Side-chain recognition between an antibody Fv and a Nitrospira BolA family protein

The starting design was an antibody Fv that could not be placed reliably on its target, a BolA family transcriptional regulator from Nitrospira. All structures and binding outcomes described here were predicted by computation, and none came from an assay.

Target sequence: MAGKFLRTDRTSRGGLVITEETLTDYIRKGMPDAAVTVTDRTGTGDHLKVFVISSAFEGKTLLDRHRMIYQALDVPLKDGRIHALELTAKTPEETGKTSD

Starting design: VH: EVQLVQSGAEVKKPGESLKISCKGSGYIFLLNNVGWVRQMPGKGLEWMGMIYPLVSHTRYSPSFQGQVTISADKSITTAYLQWSSLKASDTAMYYCARELYEDSDIKLDPWGQGTLVTVSS VL: DIVMTQTPLSSPVTLGQPASISCRSSQSLLGLFGNSYLSWLQQRPGQPPRLLIYKASNRASGVPDRFSGSGAGTDFTLKISRVEAEDVGVYYCMQQMGDTLTFGGGTKVEIK

Predicted complex (target, then binder):
């Protein structure tokens, strides 16, 4: 059974919110194998820590991986569902490492 | 050391355009937010907005949306604040600051030295 | 917007005596993992703001230990245990939890 982090649809300000499922759908549009974990750090639904595992990151620099994720999330970034992101982007082979 | 260095003071007339700059060094500029803060003479601090330079993602305070443009030139690690038509009420000190939102580092640090903009007829 | 209310507006202090500045937010600044997203800034006369305290109680690098921050949620305090001449300036609280960043109105610390 997958232990996904789930959020409600509401924000503290009554505006738009993004669920982990919807965020994952955006990312999988360009990275179909992506495994995504989302943490809401503030309880406001828009200050997110996002962990992405995908083979699409093989051979990609840190900057390229961040660019790929930001491009995938362009819509929720522009409509205000996401205000701040902390990203971790790894290949499946890299999982289990703490410093690379 | 991490530094933000701003362009020099400006004296302008109402209706003129202006673009002021904030150059970052000593850190990965593309992966860190740059915020802009206004301080009117004798007044407190007001957050205007931010940019995430890697993809030029911006967010503005509602009070400043449509009033200014925030941009960046990634090749010279520089963020900009721009007016298309200055008003006398734009007379203020303008600061840039690096905005951090990581688990261990929720802070604005460092701050630029400030750019004084004077708009008078 | 989260409204930040500082008291007092002015704090004249004798050299070597303590100063205490209060900041109250209109909404809780407490995140889901126990951090309060509150910073204290110092602005000396004619200078840019400088970070003193972040996450309510963490001193920034190079900040003397006579500065301390406390509080959580909605009520926060900055203390200067023994005010020195170089501590003259305006102090601001600031929050990084809401949709916009907002600042308190400032507290002027002066030597009397």
């Amino acid at each position: 059974m997958a232990g996904k982090f789930l959020r409600t649809d509401r924000t503290s300000r009554g505006g738009l919110v993004i669920t982990e499922e919807t965020l994952t759908d955006y990312i999988r549009k360009g990275m179909p194998d992506a495994a995504v974990t989302v943490t809401d750090r503030t309880g406001t639904g828009d200050h997110l820590k996002v962990f992405v595992i995908s083979s699409a990151f093989e051979g990609k620099t840190l900057l390229d991986r961040h660019r790929m994720i930001y491009q995938a999330l362009d819509v929720p970034l522009k409509d205000g569902r996401i205000h701040a992101l902390e990203l971790t982007a790894k290949t499946p082979e890299e999982t289990g490492k703490t410093s690379d | 050391e991490v530094q933000l260095v701003q362009s020099g003071a400006e004296v302008k007339k109402p209706g003129e355009s202006l673009k002021i700059s904030c150059k970052g060094s000593g850190y990965i500029f593309l992966l860190n937010n740059v915020g802009w803060v206004r301080q009117m003479p004798g007044k407190g601090l007001e957050w205007m907005g931010m940019i995430y330079p890697l993809v030029s993602h911006t967010r503005y305070s509602p009070s400043f949306q449509g009033q200014v443009t925030i941009s960046a030139d990634k090749s010279i690690t520089t963020a900009y604040l721009q007016w298309s038509s200055l008003k006398a009420s734009d007379t203020a000190m303008y600061y840039c600051a690096r905005e951090l939102y990581e688990d261990s580092d929720i802070k604005l640090d460092p701050w630029g030295q400030g750019t004084l903009v004077t708009v008078s007829s | 917007d989260i409204v930040m209310t500082q008291t007092p507006l002015s704090s004249p202090v004798t050299l070597g005596q303590p100063a205490s500045i209060s900041c109250r937010s209109s909404q809780s600044l407490l995140g889901l993992f126990g951090n309060s997203y509150l910073s204290w800034l110092q602005q000396r006369p004619g200078q840019p703001p400088r970070l003193l305290i972040y996450k309510a109680s963490n001193r920034a690098s190079g900040v003397p230990d006579r500065f301390s921050g406390s509080g959580a949620g909605t009520d926060f305090t900055l203390k200067i245990s023994r005010v020195e001449a170089e501590d003259v300036g305006v102090y601001y609280c600031m929050q990084q939890m809401g949709d916009t960043l907002t600042f308190g109105g400032g507290t002027k610390v002066e030597i009397k």

Binder residues carry the prefix HC (heavy chain) or LC (light chain) and are numbered sequentially along each chain, not by an antibody convention. Each variant was made from, and compared with, the parent sequence, meaning the best design up to that point.

The first variant carried HC Leu30Tyr in CDR-H1, and computed binding went down. An aliphatic side chain had become a larger aromatic one, but neither design had a dependable pose from which to read a cause.

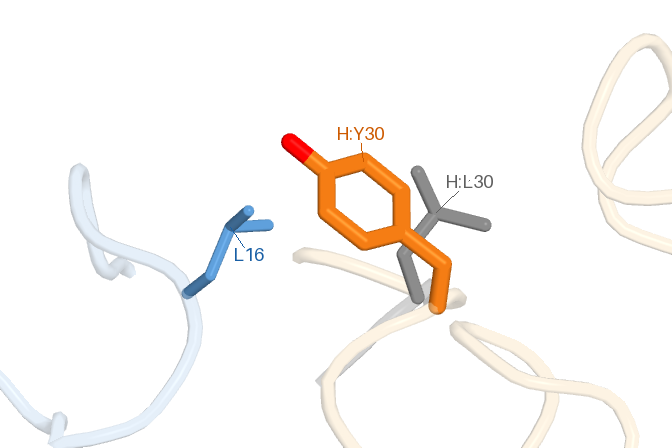
HC Leu30Tyr near target Leu16, with the old binder laid onto the new pose, the old side chain in gray, the new one in orange and target residues in blue. Here and below, any dashes link polar atoms that lie close in one sampled model; a bond that most other predictions lack is treated as absent in the text.

LC Gly31Thr and LC Leu32His, made together in CDR-L1, underperformed in silico. The pair replaced a flexible glycine and made its neighbor more polar. The binder's position remained uncertain, so no contact accounted for the decline.

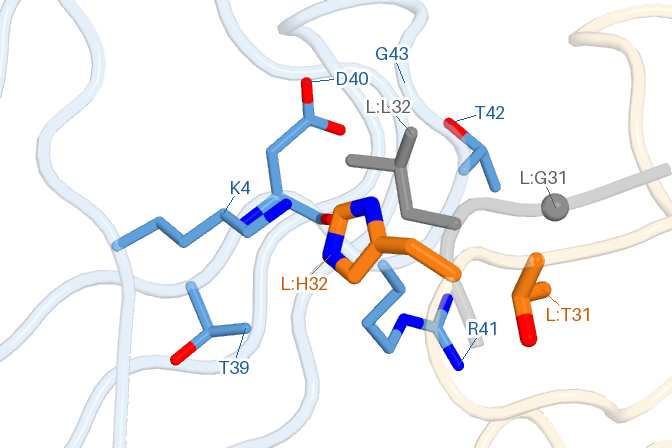
LC Gly31Thr and LC Leu32His with target Lys4 and the stretch from Thr39 to Gly43.

Combining HC His57Trp in CDR-H2 with LC Gly31His was predicted to be damaging. Both mutations added bulk, but without a settled pose it was unclear whether either crowded the target.

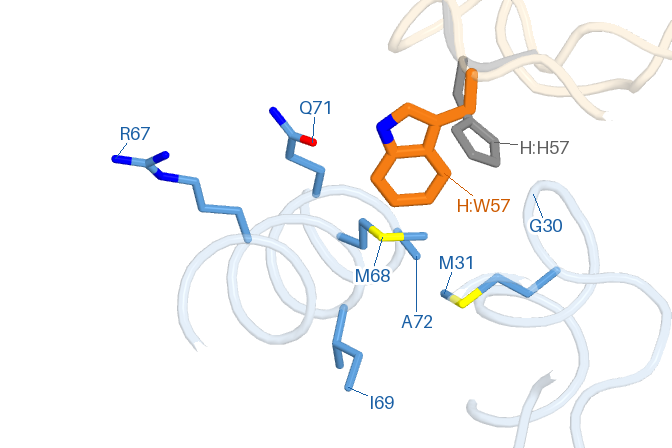
HC His57Trp with target residues including Arg67, Met68 and Gln71, the old binder laid onto the new pose.

Computed binding also fell with HC Tyr101Asn in CDR-H3 and LC Leu32Phe. One loop lost an aromatic ring and another gained one, and again the complex was too uncertain to interpret.

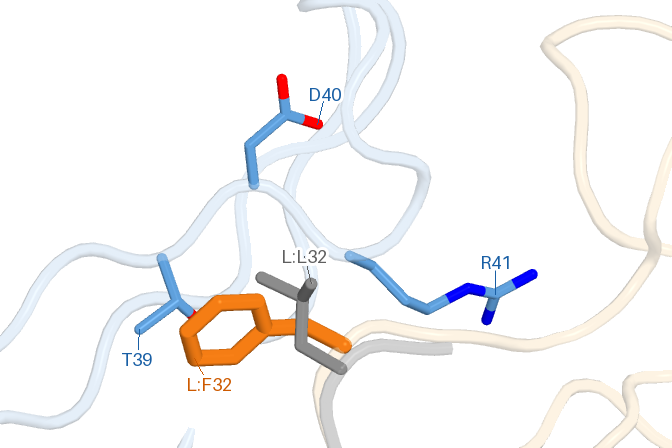
LC Leu32Phe with target Thr39, Asp40 and Arg41, the old binder laid onto the new pose.

LC Gly98Ser, in CDR-L3, underperformed the parent sequence in silico. Serine allows fewer backbone conformations than glycine, though no reliable structure showed whether this mattered. The starting design remained the parent sequence.

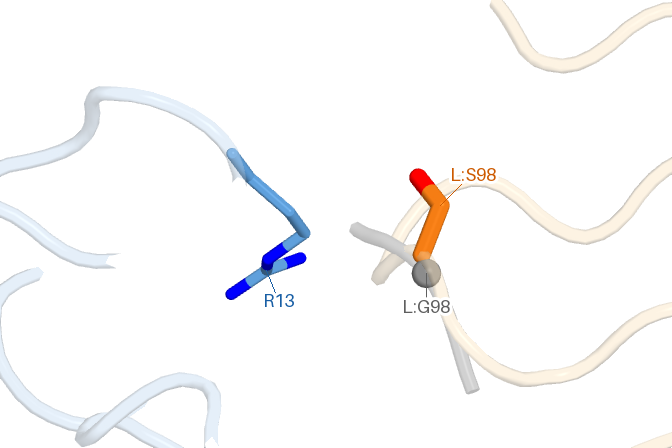
LC Gly98Ser with target Arg13.

At the next position, LC Asp99Ala was predicted to be advantageous and was carried forward. The binder now took a defined pose, in which LC Ala99 only grazed target His83. So slight a contact hardly explained the gain. Removing a negative charge may have helped in this particular sequence, but the aspartate's earlier surroundings were unknown.

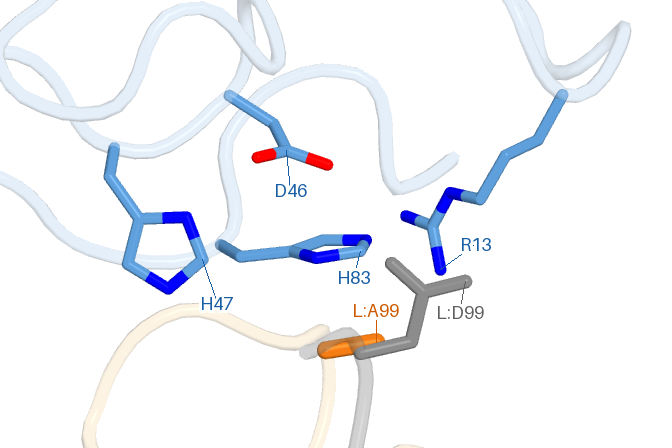
LC Asp99Ala with target Arg13, Asp46, His47 and His83.

With HC Leu31Gln and HC Leu54Trp, computed binding went down sharply. In the parent sequence both leucines lay against a target helix, HC Leu31 on Leu62, Leu63 and His66, and HC Leu54 on His66 and Arg67. The variant lost its defined pose. A polar amide may have suited the leucine patch poorly, or tryptophan may have been too large, but the two effects were not separated.

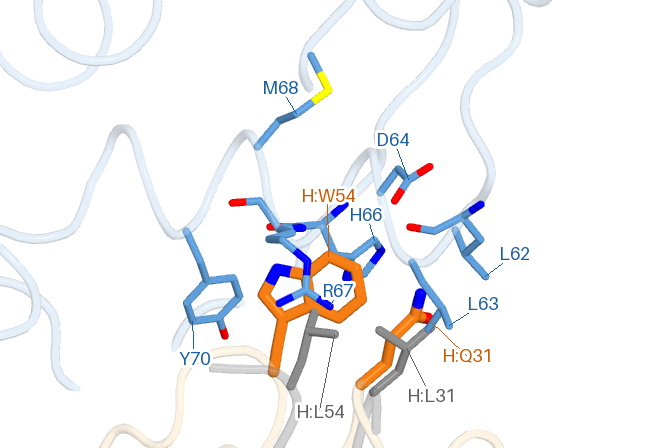
HC Leu31Gln and HC Leu54Trp with target Leu62, Leu63, His66 and Arg67, the variant laid onto the earlier design's pose.

HC Asp103Gly with LC Leu32Val was predicted to be severely damaging. HC Asp103 had made no consistent target contact, whereas LC Leu32 had rested against target Asp40 and Gly43 and shared a backbone hydrogen bond with Arg41. No reliable pose remained. Valine branches close to the main chain and might have disturbed that bond, while glycine might have loosened CDR-H3.

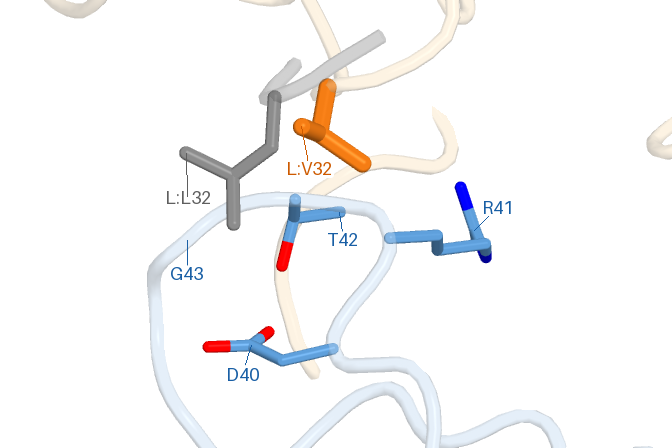
LC Leu32Val with target Asp40 to Gly43, the variant laid onto the earlier design's pose.

HC Tyr52Leu with LC Met97Phe was predicted to be tolerated, leaving computed binding about level, and the parent sequence was kept. HC Tyr52 had hydrogen-bonded to target His66 and packed against Tyr70. The leucine kept only the Tyr70 contact, which HC Leu54 now joined. LC Phe97 retained the methionine's contact with target Thr42 and also reached Thr44. The extra packing may have offset the lost hydrogen bond, or neither may have mattered much.

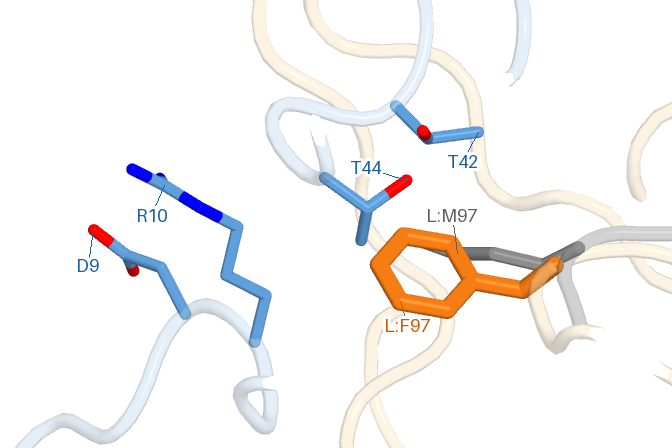
LC Met97Phe with target Asp9, Arg10, Thr42 and Thr44.

The variant with HC Tyr101Ile and LC Phe33Asp outperformed the parent sequence by a wide margin in silico, and both mutations were carried forward. LC Phe33 had lain against target Thr39 and Arg41. The aspartate still packed against Arg41 and added both a salt bridge and a backbone-to-backbone hydrogen bond with it. HC Tyr101 had covered target Ala84 and Leu85, whereas the isoleucine touched only Ala84.

Other contacts shifted too. HC Asp103 now met target Arg41 and formed a backbone hydrogen bond with Glu86, although this brought two acidic groups close together. HC Arg59 lost a hydrogen bond to the backbone of target His83, and LC Leu32 lost its contact with target Asp40. Giving an arginine an acidic partner was a plausible source of the gain, but the smaller residue at HC 101 may also have let CDR-H3 settle against the target strand. Neither mutation was tested alone.

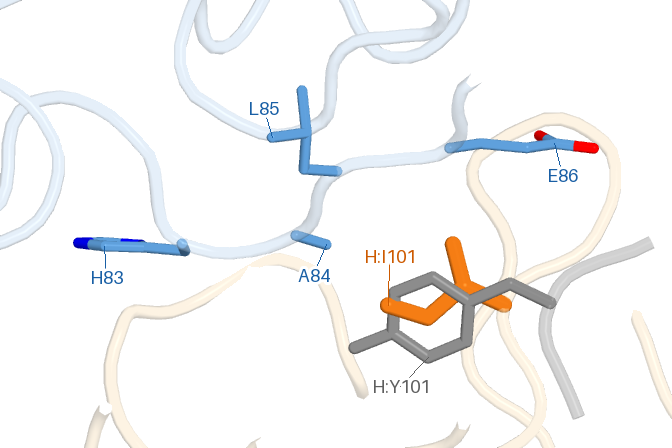
HC Tyr101Ile with target His83, Ala84, Leu85 and Glu86.

Computed binding dropped steeply when HC Leu30Asp was paired with HC Leu31Tyr. HC Leu30 had touched target Leu63, and HC Leu31 had spanned Leu62, Leu63 and His66. The variant could no longer be placed with confidence. A carboxylate and a bulky phenol probably matched this largely nonpolar patch less well than two leucines, in keeping with the earlier replacements at both positions.

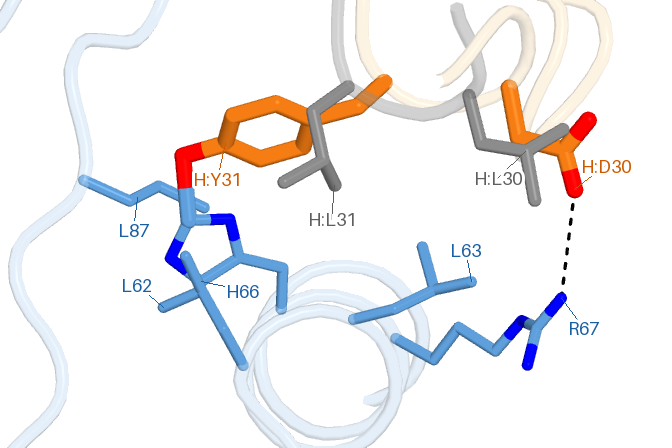
HC Leu30Asp and HC Leu31Tyr with target Leu62, Leu63, His66, Arg67 and Leu87.

HC Tyr52Val was combined with LC Ala99Asp, which restored the starting residue, and computed binding went up. This variant became the parent sequence. By this stage HC Tyr52 had only been packing against target Tyr70, and valine did the same with less bulk. LC Asp99 made fuller contact with target His83 than alanine had, despite lying near the like charge of Asp46. Elsewhere, HC Ile101 reached target Leu85, HC Asp103 left target Arg41, and framework residue HC Lys74 approached the similarly charged target Arg67.

Better packing may have outweighed the repulsions, though the gain could not be assigned to either mutation. The earlier benefit of alanine at LC 99 may have depended on the surrounding sequence, or the valine may have masked a cost of the aspartate.

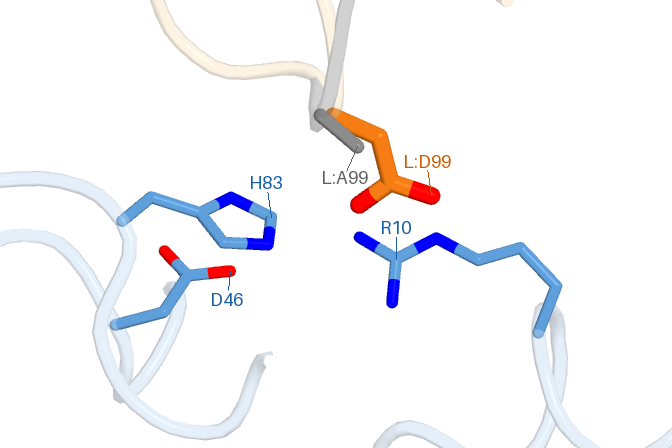
LC Ala99Asp with target Arg10, Asp46 and His83.

HC Leu54Asp with LC Asp33Gln greatly underperformed in silico. HC Leu54 had lain across target His66, Arg67 and Tyr70. LC Asp33 had held target Arg41 through packing and a backbone hydrogen bond, although the salt bridge was no longer evident in this parent sequence. The variant had no dependable pose. Loss of nonpolar surface at the helix and loss of negative charge beside Arg41 were both possible causes.

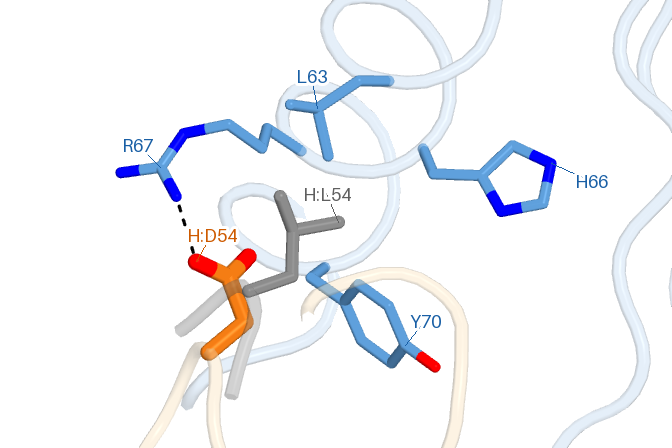
HC Leu54Asp with target Leu63, His66, Arg67 and Tyr70.

LC Leu32Asp together with LC Gln96Ser was predicted to be damaging. The aspartate preserved the leucine's backbone bond with target Arg41 and its contact with Gly43, and it added packing and a backbone bond with Thr42. However, LC Gln96 had hydrogen-bonded to target His47 through both backbone and side chain, whereas the shorter serine scarcely reached it. The loss at His47 may have outweighed the new loop contacts.

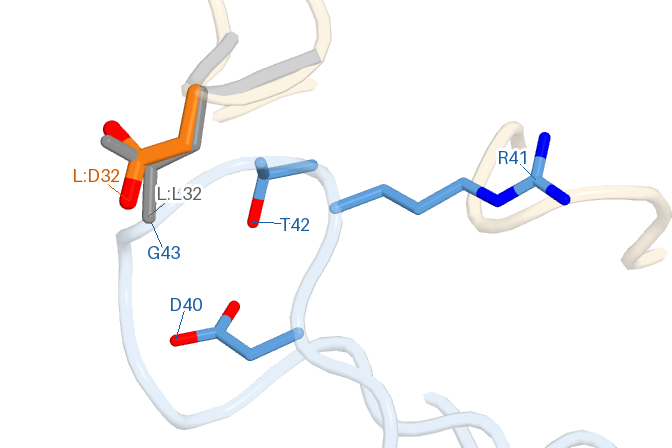
LC Leu32Asp with target Asp40, Arg41, Thr42 and Gly43.

For HC Leu31Thr with HC Asp103Asn, computed binding went far down. Threonine kept the contact with target His66 but lost those with Leu62 and Leu63. Asparagine kept the backbone hydrogen bond to target Glu86 while removing the like charge, and LC Gln96 lost a hydrogen bond to target His47. Any electrostatic relief was evidently insufficient. Lost packing on the helix seemed the likeliest cause, though it was not isolated.

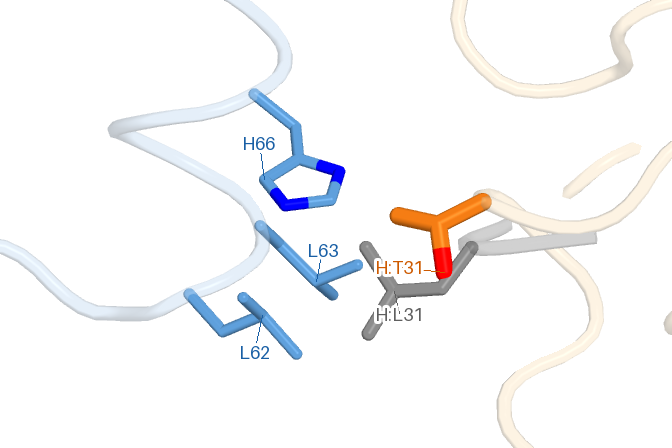
HC Leu31Thr with target Leu62, Leu63 and His66.

HC Glu102Asp with LC Asp99Gly was predicted to be strongly damaging. HC Glu102 had only brushed target Glu86, while LC Asp99 had packed against target His83 near Asp46. The variant lacked a defined pose. Glycine may have given up that packing and made CDR-L3 too mobile, but an effect of the shorter acid on CDR-H3 could not be excluded.

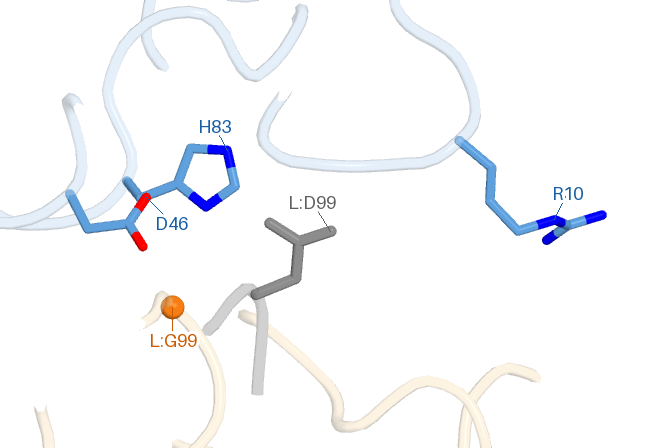
LC Asp99Gly with target Arg10, Asp46 and His83.

The best design overall differed from the start by HC Tyr52Val, HC Tyr101Ile and LC Phe33Asp, with LC 99 back at aspartate. It far outperformed the starting design in silico, and its interface was predicted with moderate confidence.

Final design: VH: EVQLVQSGAEVKKPGESLKISCKGSGYIFLLNNVGWVRQMPGKGLEWMGMIVPLVSHTRYSPSFQGQVTISADKSITTAYLQWSSLKASDTAMYYCARELIEDSDIKLDPWGQGTLVTVSS VL: DIVMTQTPLSSPVTLGQPASISCRSSQSLLGLDGNSYLSWLQQRPGQPPRLLIYKASNRASGVPDRFSGSGAGTDFTLKISRVEAEDVGVYYCMQQMGDTLTFGGGTKVEIK

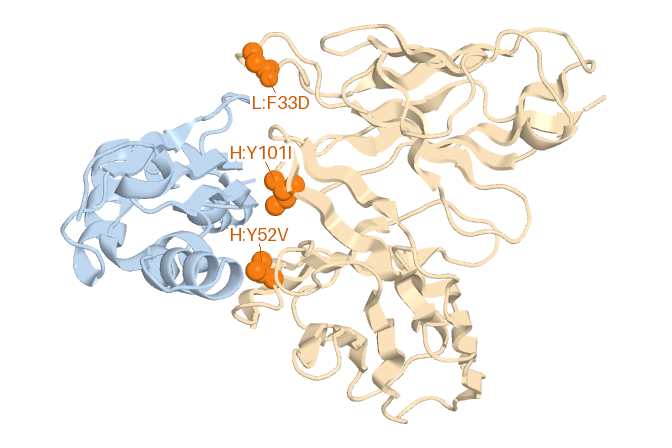
The whole final complex, with the target in pale blue, the binder in pale orange and the side chains that differ from the start as orange spheres.

Against this target, the predictions favored medium-sized aliphatic side chains along the helix from Leu62 to Tyr70. HC Leu30 and HC Leu31 covered its leucine end, HC Leu54 spanned His66, Arg67 and Tyr70, and HC Val52 and HC Val55 met Tyr70. At the target strand from Ala84 to Glu86, they favored nonpolar packing by HC Ile101 and HC Ile106, together with backbone hydrogen bonds from HC Asp103 and HC Ser104 to Glu86.

On the light-chain side, the favored chemistry was more polar. LC Leu32 and a small acidic residue at LC 33 paired with the backbone of target Arg41, and LC Gln96 was long enough to hydrogen-bond to target His47. LC Met97 covered target Thr42 and Thr44, and a side chain at LC 99 met target His83.

The predictions disfavored variants that put polar, charged or large aromatic residues at HC 30, 31 or 54, replaced LC Leu32, shortened LC Gln96, or introduced glycine at HC 103 or LC 99. Most of that evidence came from paired mutations, so it applies less firmly to any single position. Several close like charges persisted in the best design, which suggested that preserving packing and hydrogen bonds mattered more to computed binding than removing every repulsion.